# Tuning a nanobody against epoxyqueuosine reductase QueH

Target, QueH: MEARDILVHACCGPCSTASIERLLEDGWNPVLYFSNSNIFPQEEAERRYEALLQVAHSYQLQVIHERYDHESWLQSIQGHEMEKEGGLRCEKCFAYNLSQAAAKAQALGFSHFTTTLTVSRFKNSKLIFAVGQQLEGFECIDFKKKGGFEKSVQLSKELGIYRQQYCGCEFSMH

Starting nanobody: DVQLQESGGGLVQAGGSLRLSCAASGSILKFNFLGWWRQAPGKEREFVARIQIFGNTKLADSVKGRFTISIDSAENTLALQMNRLKPEDTAVYYCFADDGGEYWGQGTQVTVSS

Numbering runs sequentially along each chain, without an antibody scheme. All structures and binding changes here are computed from modelled interfaces rather than measured.

The target site is a hydrophobic patch (V31, I64, A107, L108, F110) with polar neighbours D5, Q62 and K104. The binder covers the patch with F33, W37, F47 and F96. Its R50 pairs with target D5, Q52 hydrogen-bonds to target Q62, and D98 and E102 pair with target K104. Each mutant is built on and compared with the template, the best design so far.

## R50F

Problem: Can phenylalanine replace this CDR2 arginine?

Solution: R50F is predicted to impair binding severely. R50 forms a salt bridge with target D5, hydrogen-bonds to the target backbone at L108 and G109, and rests against F110. A phenyl ring cannot make those polar links, which may be why the mutant has no reliable placement.

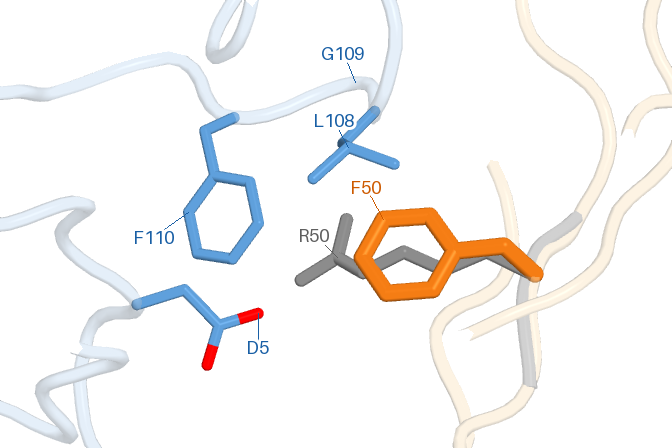
R50F overlaid on the template's pose, with the old side chain gray, the new one orange, and target D5, L108, G109 and F110 blue. Only one of the repeated predictions is pictured each time, with dashes for its possible hydrogen bonds; the description keeps to bonds found in a majority of the models.

## N56D and G100P

Problem: What do an acid in CDR2 and a proline in CDR3 bring?

Solution: With N56D and G100P, predicted affinity is far lower. In the template, N56 grazes target N29 and the G100 backbone hydrogen-bonds to target K104. The mutant's pose is uncertain. Proline may distort the loop, or aspartate may repel target D5.

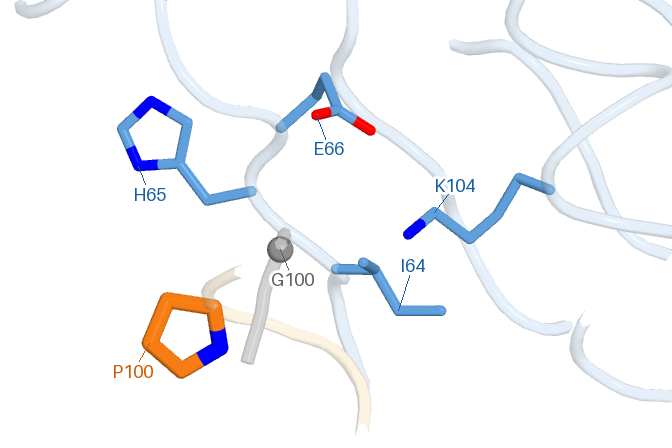
G100P overlaid on the template's pose, near target I64, H65, E66 and K104.

## F33D, R50M and D98E

Problem: What happens when a contact residue changes in every CDR?

Solution: F33D, R50M and D98E are predicted to diminish binding greatly. No dependable pose emerges. Aspartate probably suits target V31, I64 and L108 poorly, methionine cannot pair with target D5, and glutamate lengthens a partner of target K104. Any could contribute.

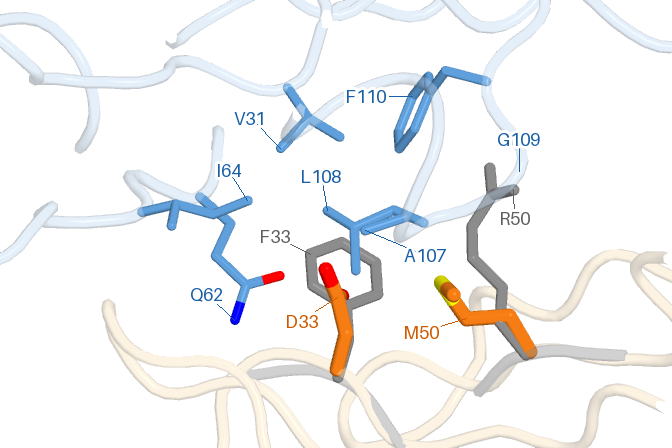
R50M and F33D overlaid on the template's pose, near target V31, I64, L108 and F110.

## I53V, N56R and G101R

Problem: How do two arginines and a smaller hydrophobic residue fare?

Solution: I53V, N56R and G101R are predicted to improve binding, and this mutant becomes the template. In CDR2, V53 now brushes target Q62, while R56 lightly contacts target E2, A3 and D5 as well as N29. Those acids plausibly welcome its charge. In CDR3, E102 gains contact with target A107, although R101 lies near the like-charged target R67. No single substitution can be credited.

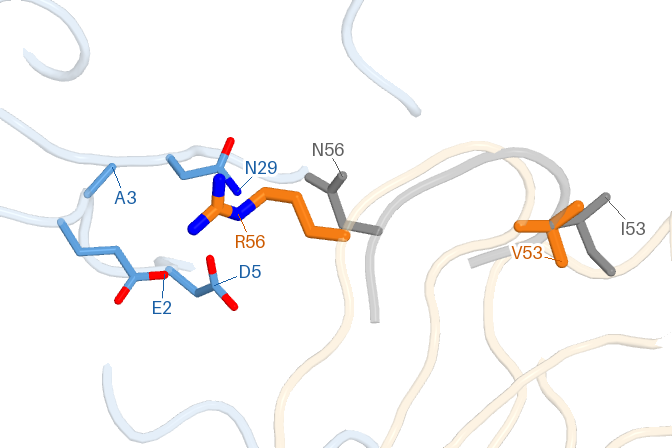
N56R and I53V, with target E2, A3, D5 and N29.

## G100H and E102L

Problem: What if CDR3 gains a ring and trades an acid for leucine?

Solution: G100H with E102L is predicted to boost binding, and both are kept. Where glycine bonds to target K104, H100 lies against target H65 and makes a backbone-to-backbone hydrogen bond with target R67. L102 gives up the salt bridge to target K104 but stays against the nonpolar A107. Binder N32 gains a bond to the target's V63 backbone, while D98 leaves target L108. The gains seem to outweigh the losses.

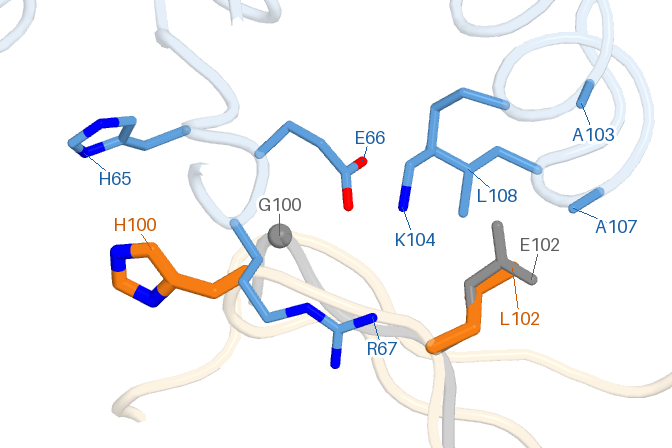
G100H and E102L, with target H65, R67, K104 and A107.

## Q52I and K58L

Problem: Does a more hydrophobic CDR2 suit the site?

Solution: The Q52I, K58L mutant is predicted to bind worse. I52 still touches target Q62 but cannot hydrogen-bond to it. L58 newly meets target G109, while binder R50 loses its bond there and settles against target L108. The added packing apparently does not repay the lost hydrogen bonds.

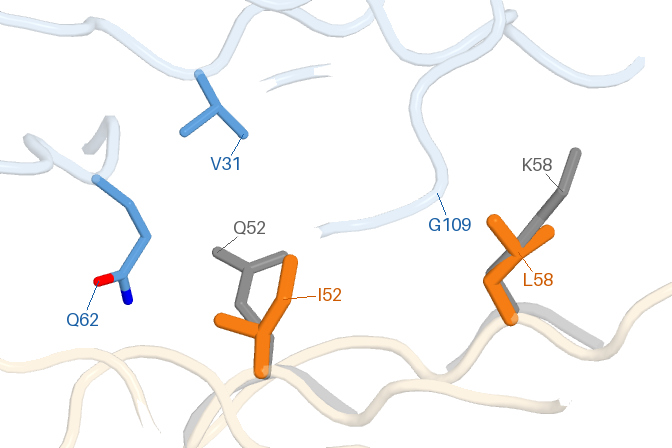
Q52I and K58L, with target V31, Q62 and G109.

## N32E, H100K and R101N

Problem: What comes of rearranging charge across CDR1 and CDR3?

Solution: N32E, H100K and R101N give much lower predicted affinity. The template's links from N32 to target V63 and from H100 to target H65 and R67 give way to an uncertain pose. N101 removes a positive charge near target R67, but K100 may introduce another.

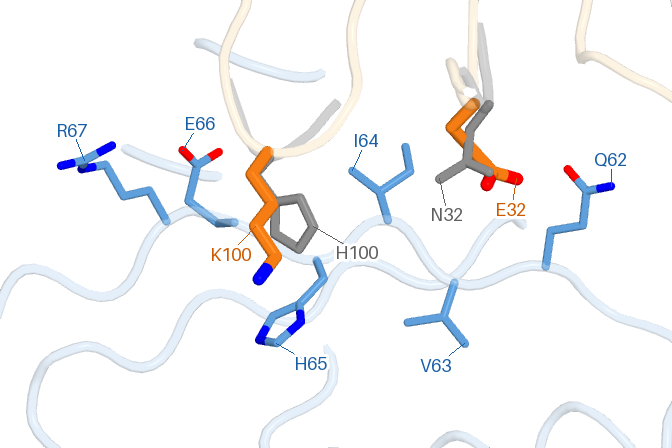
H100K and N32E, with target V63, H65 and R67.

## R50D, K58T and L102H

Problem: How does a more negative CDR2 combine with histidine at 102?

Solution: R50D, K58T and L102H are predicted to impair binding heavily, leaving no convincing pose. Aspartate probably repels target D5, which R50 attracts. K58 has no steady contact to lose, while histidine puts a polar ring where leucine meets target A107.

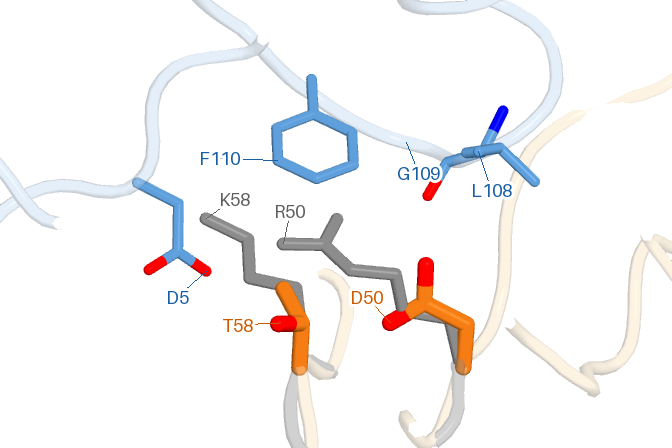
R50D and K58T overlaid on the template's pose, near target D5, L108, G109 and F110.

## F33H, D98S and R101K

Problem: What about a different ring, a serine and a different base?

Solution: The F33H, D98S, R101K mutant is predicted to bind far worse. Its placement is unresolved. Histidine may be too polar for target V31, I64, L108 and F110, serine forfeits the salt bridge to target K104, and lysine preserves the charge near target R67.

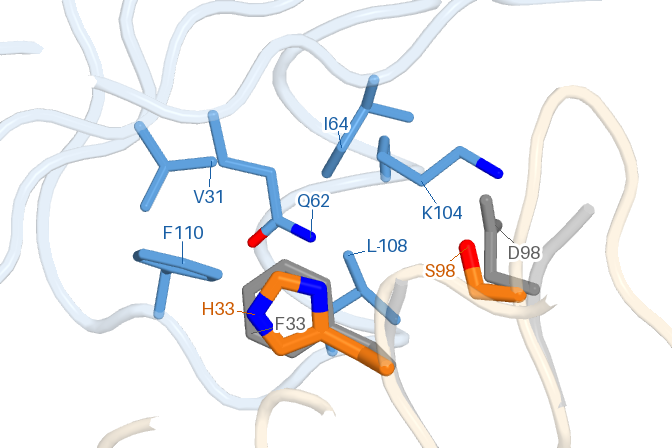
F33H and D98S overlaid on the template's pose, near target I64, K104, L108 and F110.

## F33R, R50L and R101E

Problem: What if arginine moves from 50 to 33 while 101 turns acidic?

Solution: F33R, R50L and R101E are predicted to diminish binding sharply, and the mutant cannot be placed with confidence. E101 could attract target R67, but R33 brings charge to the hydrophobic patch and L50 cannot pair with target D5. Those costs probably dominate.

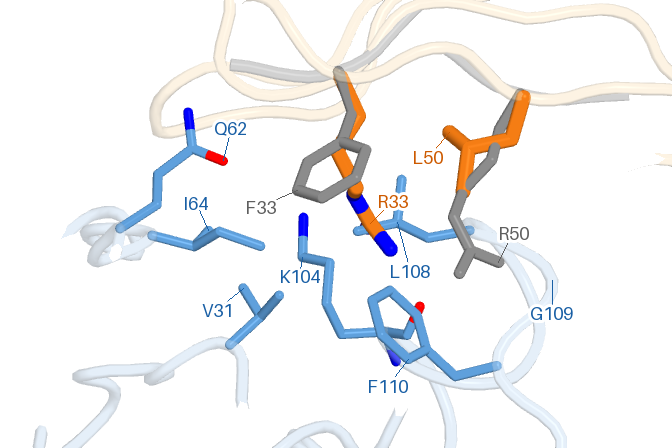
F33R and R50L overlaid on the template's pose, near target V31, I64, L108 and F110.

## D99L

Problem: Does leucine in place of this CDR3 aspartate matter?

Solution: With D99L, predicted affinity is higher, so it joins the template. D99 has no steady contact, and L99 only skims target I64 and H65. The benefit may be indirect. Binder N32 trades its bond to target V63 for contact with I64, H100 exchanges packing for a hydrogen bond to the target's H65 backbone, and K58 bonds to the target's G109 backbone.

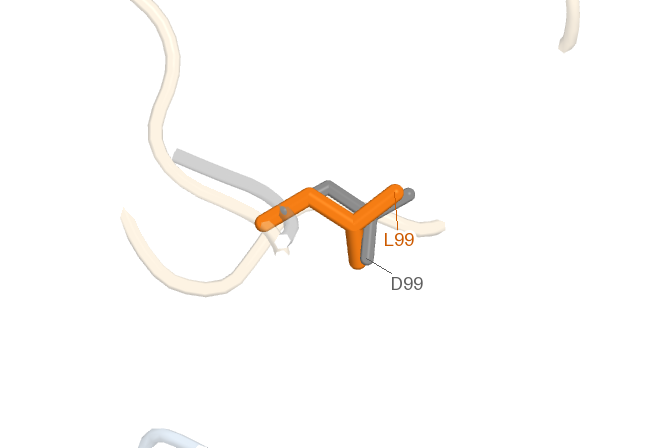
D99L, with no target residue close enough to draw.

## L29D, N32D and H100N

Problem: How do two CDR1 aspartates and a CDR3 asparagine perform?

Solution: L29D, N32D and H100N lower predicted affinity greatly. Position 29 stays out of contact, and N100 keeps the hydrogen bonds to target H65 and R67 without packing against R67. D32 bonds to target Q62 through its backbone but loses packing there and at I64. Binder F33 gains packing against target Q62 as Q52 loses it, while binder R56 and K58 lose their links to target D5 and G109. This scattered loosening may explain the drop.

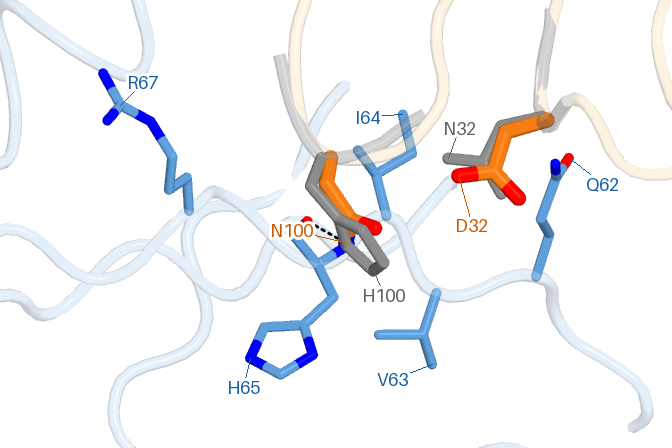
N32D and H100N, with target Q62, I64, H65 and R67.

## F96Y, D98E and L102I

Problem: What do three conservative CDR3 substitutions do?

Solution: The F96Y, D98E, L102I mutant is predicted to bind much worse, with no trustworthy pose. The original residues sit against target K104, A107 and L108. That fit may be too snug for an added hydroxyl, a longer acid or a shifted branch.

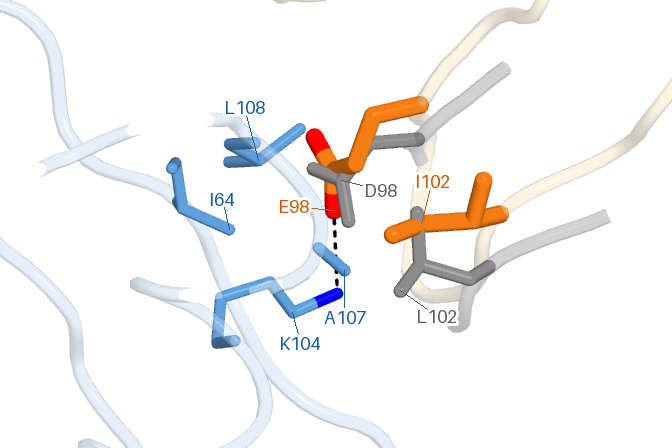
D98E and L102I overlaid on the template's pose, near target I64, K104, A107 and L108.

## R50A, V53K and F54G

Problem: What if CDR2 sheds two large side chains and gains a lysine?

Solution: R50A, V53K and F54G are predicted to improve binding and are carried forward. A50 only grazes target L108, but binder K58 takes over much of arginine's role. It exchanges its bond to target G109 for a salt bridge with target D5 and packing against G109 and F110. Alanine may leave room for this where bulkier replacements do not, though it is not tested alone. K53 brushes target Q62, and position 54 remains without steady contact.

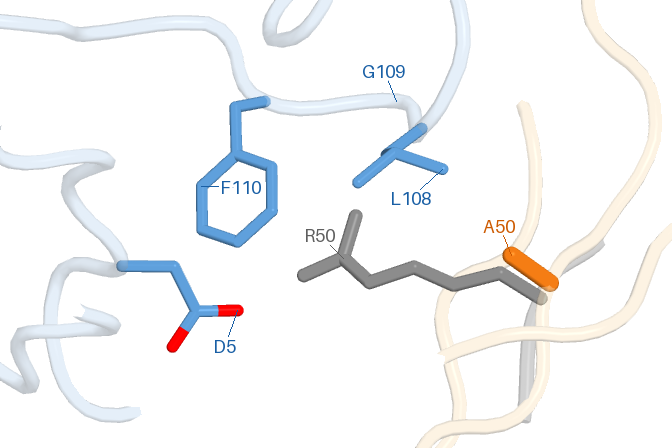
R50A, with target D5, L108, G109 and F110.

## T57I

Problem: What does isoleucine do at this CDR2 position?

Solution: T57I leaves predicted affinity about the same, and the template stays. Neither residue steadily contacts the target.

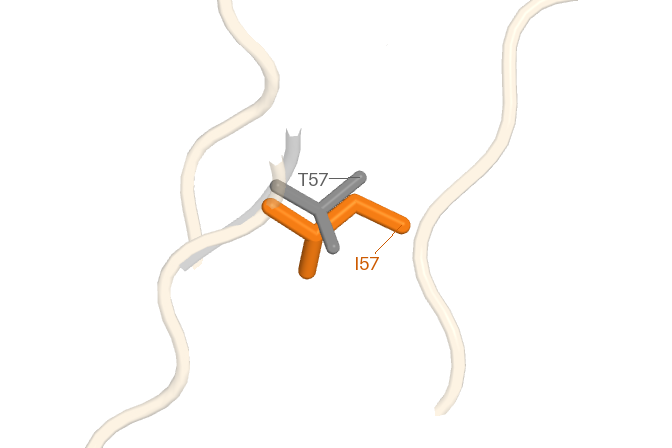
T57I, with no target residue close enough to draw.

## What the target wants

The best design carries R50A, I53K, F54G, N56R, D99L, G100H, G101R and E102L. Its interface is confidently modelled, and it is predicted to bind far better than the start.

Final nanobody: DVQLQESGGGLVQAGGSLRLSCAASGSILKFNFLGWWRQAPGKEREFVAAIQKGGRTKLADSVKGRFTISIDSAENTLALQMNRLKPEDTAVYYCFADLHRLYWGQGTQVTVSS

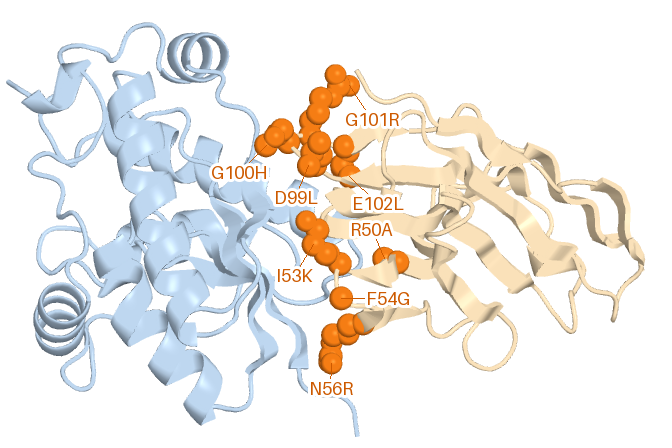
The final complex, with the target pale blue, the binder pale orange and substituted side chains as orange spheres.

The predictions favor aromatic binder residues F33, W37, F47 and F96 over target I64 and Q106 to F110, with leucine at 102 against target A107. Around this core they favor polar partners: N32 and Q52 for target Q62, D98 for target K104, and H100 lying along target R67 and bonding to its backbone.

Every favored design also gives target D5 a positive partner, either R50 or, with alanine there, R56 and K58. Phenylalanine at 50 is disfavored on its own. Judging from combined substitutions only, the predictions also discourage other bulky hydrophobic residues or an acid at 50, polar or charged residues at 33, acids at 32 and 56, proline at 100, and replacing D98.